The binder covered a largely greasy face of the ribosomal silencing factor RsfS. Beta strands formed the floor, with small alanines beside a large tryptophan, while loops and a stretch of helix lined the edges with nonpolar side chains and backbone groups available for hydrogen bonding.

Target sequence: MEKTEKLVDTIIKGVQEKKGEEIVVINLTEIEGAIAKYFVICQGNSPTQVEAIASSIGDIVRESLHEKPIHVAGLGNNQWVAIDFSDVLVHVFLPETRTYYNLEMLWEDAKLTKIPNLD

The starting design was a helical minibinder of 66 residues: MEEELKRLKTQAIFLMVDIRNNVDDEETKADAWEKAIENINAARKGDEESIKTIKKQIEELRKLLQ

Predicted starting complex, target first:
């Protein structure tokens, strides 16, 4: 069981804890020149929920894996929060902002996995 | 050089988060994003030219935040 994949799974749990939606995992491990091994992209429906999702991700990764993010951008405004875990980059968006920046399409050759929403 | 290039690309994307949050002009933000993505995709190998390209991009993005 790869440590990076365990990190991705833990991040997904953090998103789901705060009812984050439209979770997409982008596998970049076979892409030349990729900036990370994985992206995890999700959304919240309000700035308050975006912040809650981002905080949940940080908390569960710290509690479960004893890891901290290298950098976090976008807190406060909460339109787009990005979290740098080195091999995994996490992006928590409001829906309009996600559609506009369309990170899913940056590497069309990458393997993309959609995680179903919880009911 | 490959590790440095990856860190620079990450810096560029995180600067775009800051630009989204702090720059009001939508055309400025759209142009910055389009250019940043073009340069990130063009800079595929950890060589001097790719690093120079992304460093220049980072400087341009920082100017927009000043």

Its first helix lay across the strands, and its second added contacts alongside. All structures and binding effects here were computed rather than measured, and they may be mistaken. Each candidate was built from, and compared with, the current lead, meaning the best design up to that point.

## Candidate 1: position 41

Glutamine went in place of the binder's Asn41, which only grazed the target's Leu106 and Trp107. Computed binding stayed about level, and the edit was set aside. The longer amide formed a hydrogen bond to the Leu106 backbone, perhaps merely replacing one with water.

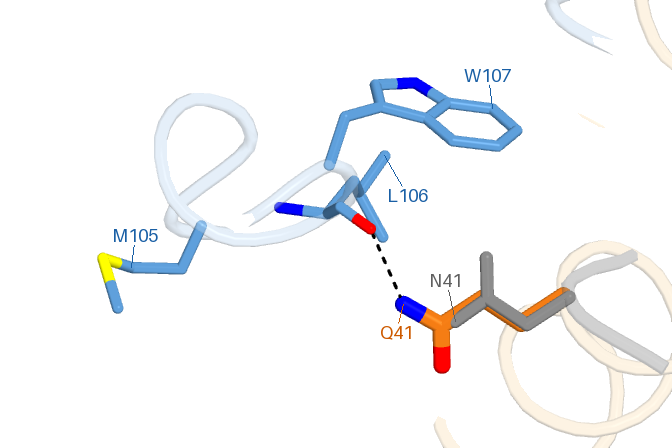
Glutamine (orange) in place of Asn41 (gray), with target Met105, Leu106 and Trp107 (blue). In every panel, a dashed line is a polar contact in that particular model; the text counts only contacts that most of the models share.

## Candidate 2: position 30

This candidate had leucine in place of Ala30, a second-helix residue in faint contact with target Tyr100. It was expected to be a weaker binder and was dropped. Leucine settled against Tyr100, but the binder's Arg20 stopped packing against target Gln79, so the added bulk may have disturbed the fit nearby.

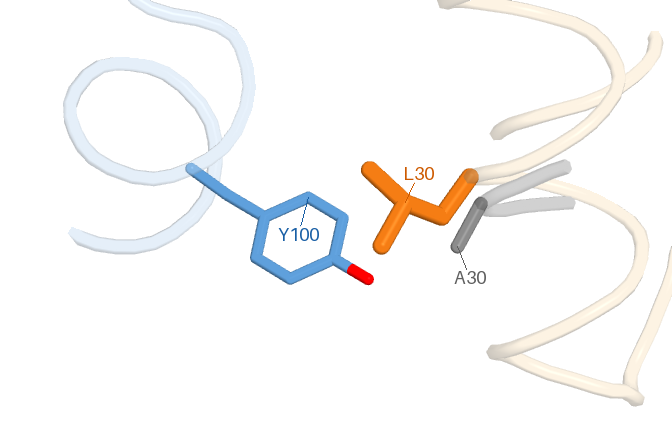
Leucine in place of Ala30, beside target Tyr100.

## Candidate 3: position 44

Methionine was tried in place of Arg44, a loop residue that brushed the target's Glu32 and Gly33. Predicted binding hardly moved, so the starting design remained the current lead. Methionine rested on Gly33, which probably offered too little surface to matter.

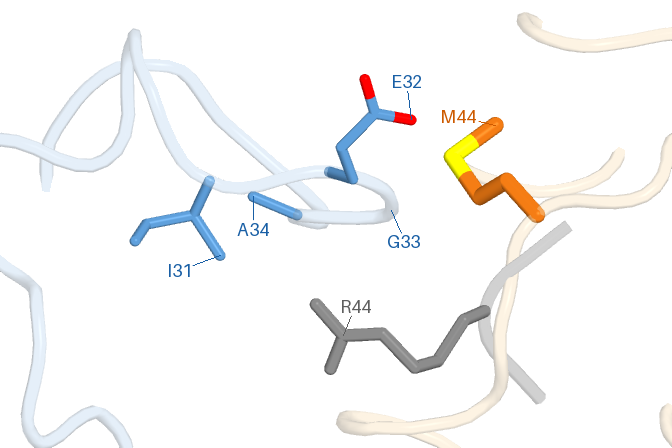
Methionine in place of Arg44, near target Glu32 and Gly33.

## Candidate 4: positions 10, 17 and 20

The first helix received methionine in place of Thr10, phenylalanine in place of Val17 and leucine in place of Arg20. On the target, Thr10 had touched Leu89, and Val17 had touched Ala73 and Trp80. Arg20 had hydrogen-bonded to Gln79 and Thr97 while lying against Trp80 and Tyr101.

Computed binding went down sharply, and the edits were discarded. The binder could no longer be placed reliably on the target. Larger side chains may have crowded the strands, though no single edit could be blamed.

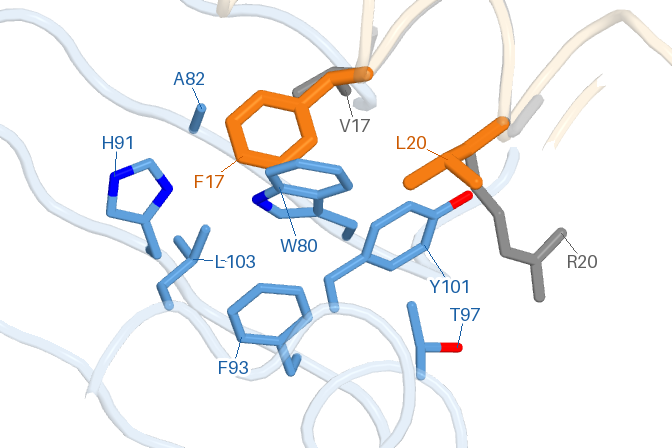
Phenylalanine in place of Val17 and leucine in place of Arg20, overlaid on the earlier design's pose near target Trp80, Thr97 and Tyr101.

## Candidate 5: positions 10, 14 and 37

Here leucine stood in place of Thr10, methionine in place of Phe14 and glycine in place of Ile37. Thr10 had met target Leu89 and Ile37 target Leu106, while Phe14 had spread across the target's His71, Ala73, Ala82, Ile83 and Asp84.

The set was predicted to diminish binding greatly and was not kept. No dependable bound arrangement emerged. Losing the broad aromatic ring was one plausible cause, and putting flexible glycine into a helix was another.

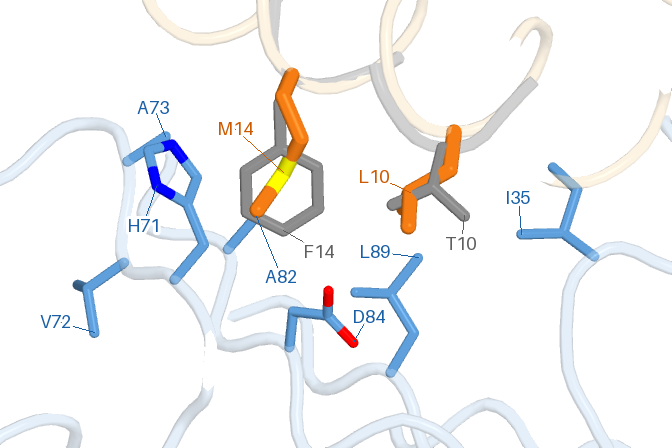
Methionine in place of Phe14 and leucine in place of Thr10, with target His71, Ala73, Asp84 and Leu89.

## Candidate 6: positions 16 and 24

Phenylalanine went in place of Met16, which skimmed target Trp80 and Tyr101 from the first helix, and proline in place of Asp24, a loop residue with no lasting target contact. Computed binding went up, and this became the current lead.

The new ring packed against both target aromatics, while proline made no steady contact. Fuller packing or a stiffer loop could have helped, but the two edits were not tested separately.

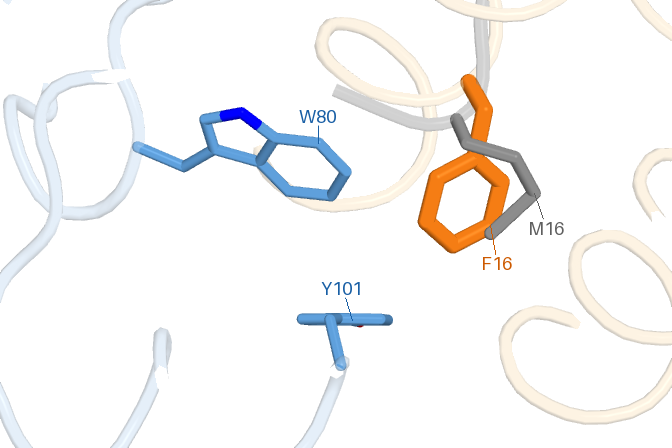
Phenylalanine in place of Met16, with target Trp80 and Tyr101.

## Candidate 7: positions 9, 10 and 16

The edits were valine in place of Lys9, phenylalanine in place of Thr10 and isoleucine in place of Phe16. Lys9 had hydrogen-bonded to the target's Gly33 backbone and leaned on Ile35. Thr10 had touched target Ile35, Asp84 and Leu89, and Phe16 the Trp80 and Tyr101 pair.

This candidate was expected to be a much weaker binder and went no further. All three positions kept their packing partners, but the Gly33 bond vanished and contacts shifted elsewhere, with the binder's Phe14 leaving target Ile83. Differently shaped side chains may have nudged the helix out of its seat.

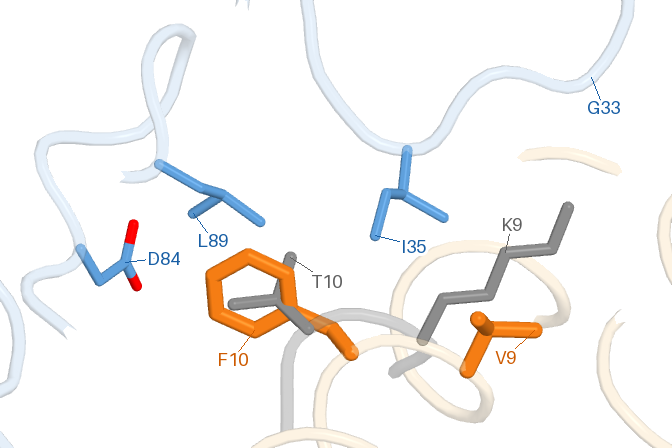
Phenylalanine in place of Thr10 and valine in place of Lys9, with target Gly33, Ile35, Asp84 and Leu89.

## Candidate 8: position 20

Alanine went in place of Arg20, which hydrogen-bonded to target Gln79 and Thr97 and lay against Tyr101. The edit was predicted to boost binding and was carried forward.

Alanine tucked against target Trp80 and Tyr101. The binder's Val17 also reached target Ala82, its Asp18 bonded to the target's Gly74 backbone, and its Asn21 met the same glycine. A small side chain probably let the helix settle closer, outweighing arginine's hydrogen bonds.

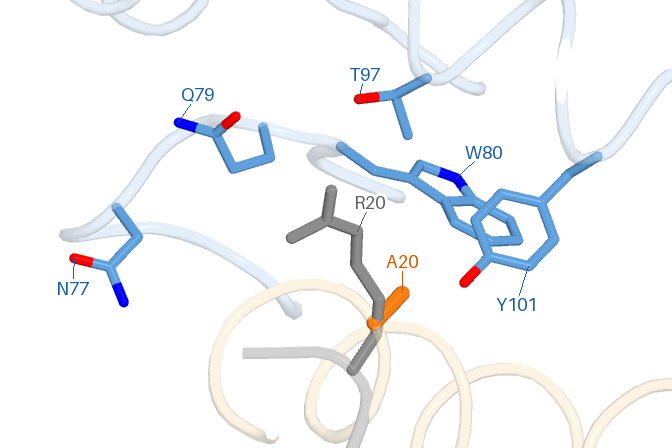
Alanine in place of Arg20, with target Gln79, Trp80, Thr97 and Tyr101.

## Candidate 9: positions 7, 13 and 16

This candidate carried isoleucine in place of Arg7, asparagine in place of Ile13 and tryptophan in place of Phe16, all in the first helix. On the target, Arg7 had formed a salt bridge with Asp84, Ile13 had grazed Ile35 and His91, and Phe16 had met Trp80 and Tyr101.

Computed binding went down steeply, so the current lead stood. The salt bridge disappeared, tryptophan kept only Tyr101, and asparagine pressed against Ile35. The binder's Asp18 also lost its backbone bond. The missing charge pair and a polar amide on a greasy surface may both have contributed.

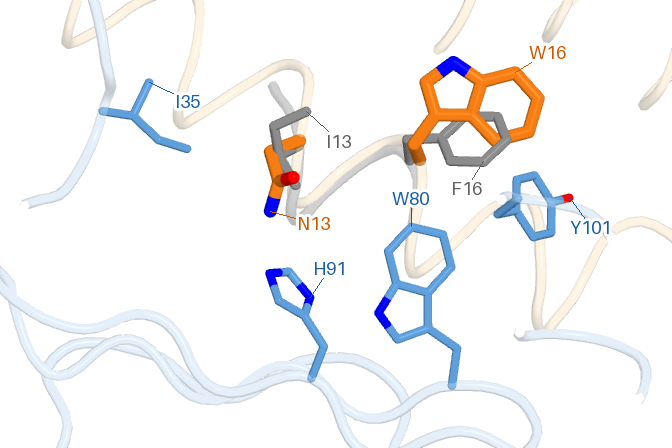
Tryptophan in place of Phe16 and asparagine in place of Ile13, with target Ile35, Trp80, His91 and Tyr101.

## Candidate 10: position 50

Glutamine was put in place of Ser50, a third-helix residue without a regular partner on the target. It was predicted to diminish binding and was left out. Glutamine found no partner either. Elsewhere, the binder's Lys9 lost its bond to target Gly33, and its Asn21 gained one to target Asn78. The contacts offered no clear explanation.

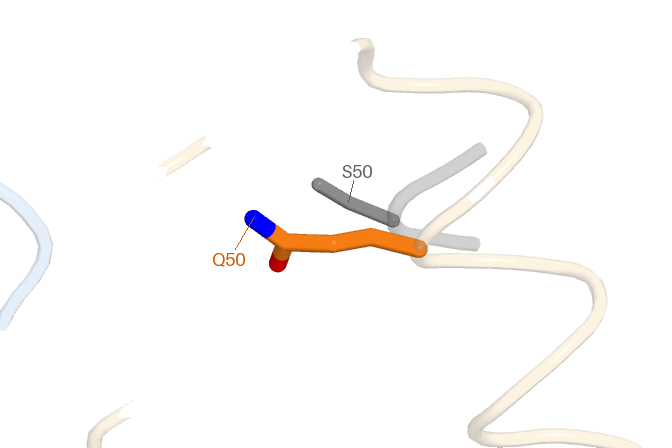
Glutamine in place of Ser50, with no target residue near enough to draw.

## Candidate 11: positions 18, 29 and 33

Tyrosine went in place of Asp18, which bonded to the target's Gly74 backbone. In the second helix, methionine went in place of Lys29, which brushed target Tyr101, and lysine in place of Trp33, which covered target Trp80, Tyr101, Leu103 and Leu106.

The result was expected to be a far weaker binder and was rejected. Its position on the target became uncertain. Putting a charge where a large ring had covered a hydrophobic patch seemed the likeliest cause, though that edit was not isolated.

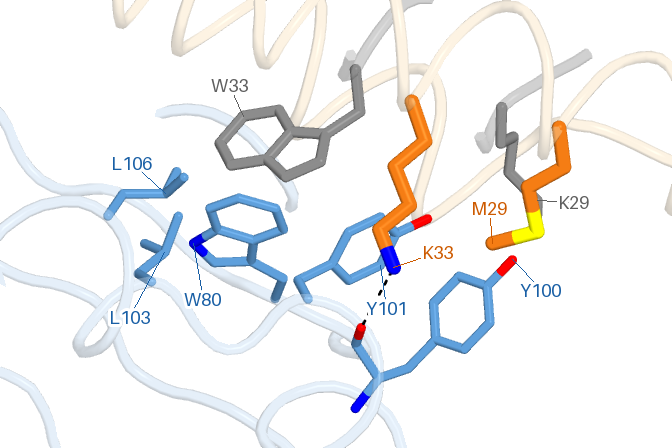
Lysine in place of Trp33 and methionine in place of Lys29, with target Trp80, Tyr101, Leu103 and Leu106.

## Candidate 12: positions 13, 19 and 41

The edits were leucine in place of Ile13, valine in place of Ile19 and arginine in place of Asn41. Ile13 had lightly touched target Ile35 and His91, and Asn41 target Trp107, while Ile19 in the first helix had no consistent contact. Computed binding went up, and all three joined the current lead.

Leucine packed against target Ile35 and Trp80, and valine remained out of contact. Arginine lay along target Leu106 and bonded to its backbone, and the binder's Lys6 gained a salt bridge to target Asp87. Glutamine at position 41 had bonded to that backbone without benefit, so the added packing or the salt bridge may have mattered more.

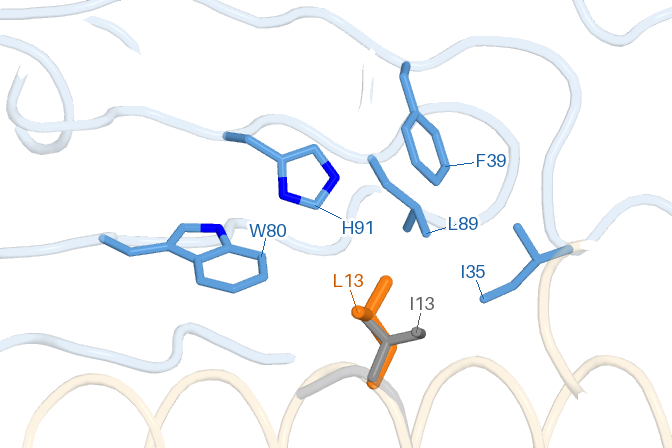
Leucine in place of Ile13, with target Ile35, Phe39, Trp80, Leu89 and His91.

## Candidate 13: position 18

Glutamate was tried in place of Asp18, which touched target Ala73 and bonded to the Gly74 backbone. Predicted binding was essentially unchanged, and aspartate stayed. Glutamate made the same contacts, suggesting that either length of acid fitted.

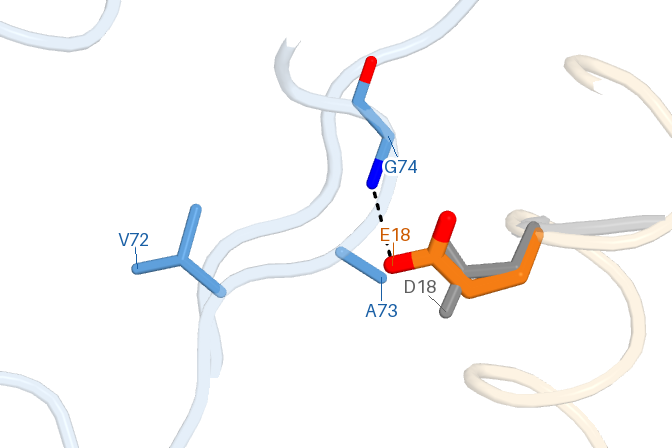
Glutamate in place of Asp18, with target Val72, Ala73 and Gly74.

## Candidate 14: positions 10, 37 and 43

Isoleucine went in place of Thr10, valine in place of Ile37 and glycine in place of the loop residue Ala43. On the target, Thr10 had rested on Ile35 and Leu89, Ile37 on Leu106, and Ala43 on Glu32.

Computed binding held about steady, and the current lead was retained. Glycine loosened the loop contact and Lys9 lost its bond to target Gly33. Isoleucine and valine kept the old partners, probably because they branch near the backbone like the residues they replaced.

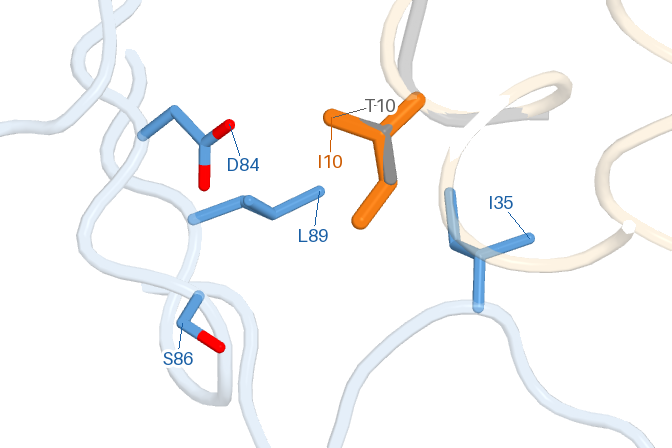
Isoleucine in place of Thr10, with target Ile35, Asp84, Ser86 and Leu89.

## Candidate 15: positions 10, 16 and 42

Isoleucine again stood in place of Thr10, now with methionine in place of Phe16 and glycine in place of the loop residue Ala42. Thr10 had touched target Ile35 and Leu89, Phe16 target Trp80 and Tyr101, and Ala42 had just reached target Gly33.

This candidate was expected to bind about equally well and was not adopted. Isoleucine kept only Ile35, methionine only Tyr101, and glycine had no steady partner. The ring at position 16 thus appeared dispensable, at least alongside these edits.

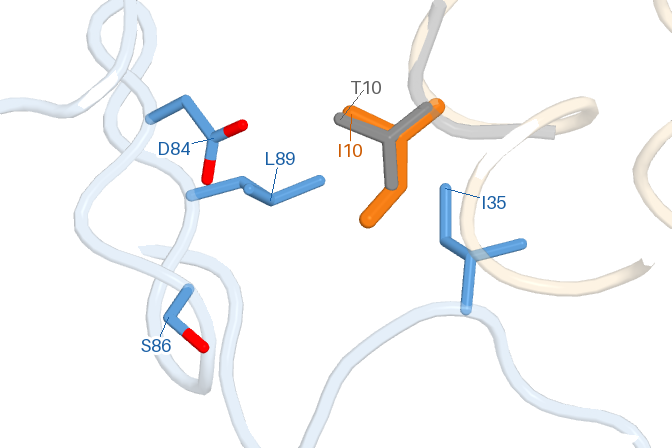
Isoleucine in place of Thr10, near target Ile35 and Leu89.

## Candidate 16: positions 14, 21 and 33

Valine went in place of Phe14, arginine in place of Asn21 and histidine in place of Trp33. Phe14 had covered the target's strands around Ala73, Ala82 and Leu89, and Trp33 its Trp80, Tyr101 and Leu103. Asn21 had touched target Gly74 and hydrogen-bonded with Asn77 and the backbone of Gln79 and Trp80.

Together the edits were predicted to diminish binding severely, and none was kept. No trustworthy complex could be modelled, plausibly because two large rings shrank just as a compact hydrogen-bonding residue was replaced.

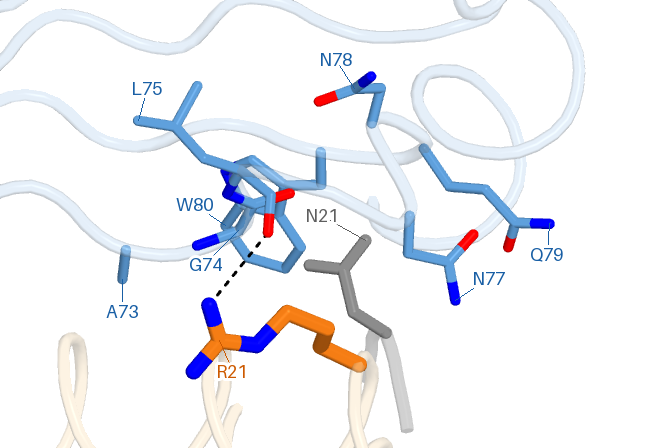
Arginine in place of Asn21, with target Gly74, Asn77, Gln79 and Trp80.

## What the predictions favored

Candidate 12 was the best design overall: MEEELKRLKTQALFLFVDVANNVPDEETKADAWEKAIENIRAARKGDEESIKTIKKQIEELRKLLQ

It carried Leu13, Phe16, Val19, Ala20, Pro24 and Arg41, and was expected to be a much stronger binder than the starting design, with a confidently modelled interface.

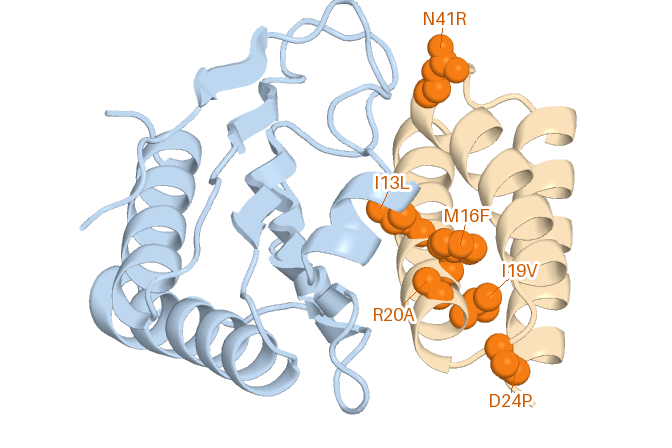
The final complex, with the target pale blue, the binder pale orange and the side chains that differ from the start as orange spheres.

The predictions favored a binder with Phe14 on the target's strands and Trp33 on its Trp80, Tyr101 and Leu103 patch, supported by medium nonpolar residues at binder positions 13, 17 and 37. The only gain traced to a single edit came from small alanine at position 20. Around this core, the binder's Lys9, Asn21, Arg41 and an acid at position 18 hydrogen-bonded to the target's backbone. Position 10 accepted threonine or isoleucine, and position 16 phenylalanine or methionine.

The predictions disfavored leucine at position 30 and glutamine at position 50. They also argued against giving up the large rings at 14 and 33, adding bulky ones at 10 or 17, or making 13 polar, although those warnings all came from edits made in combination.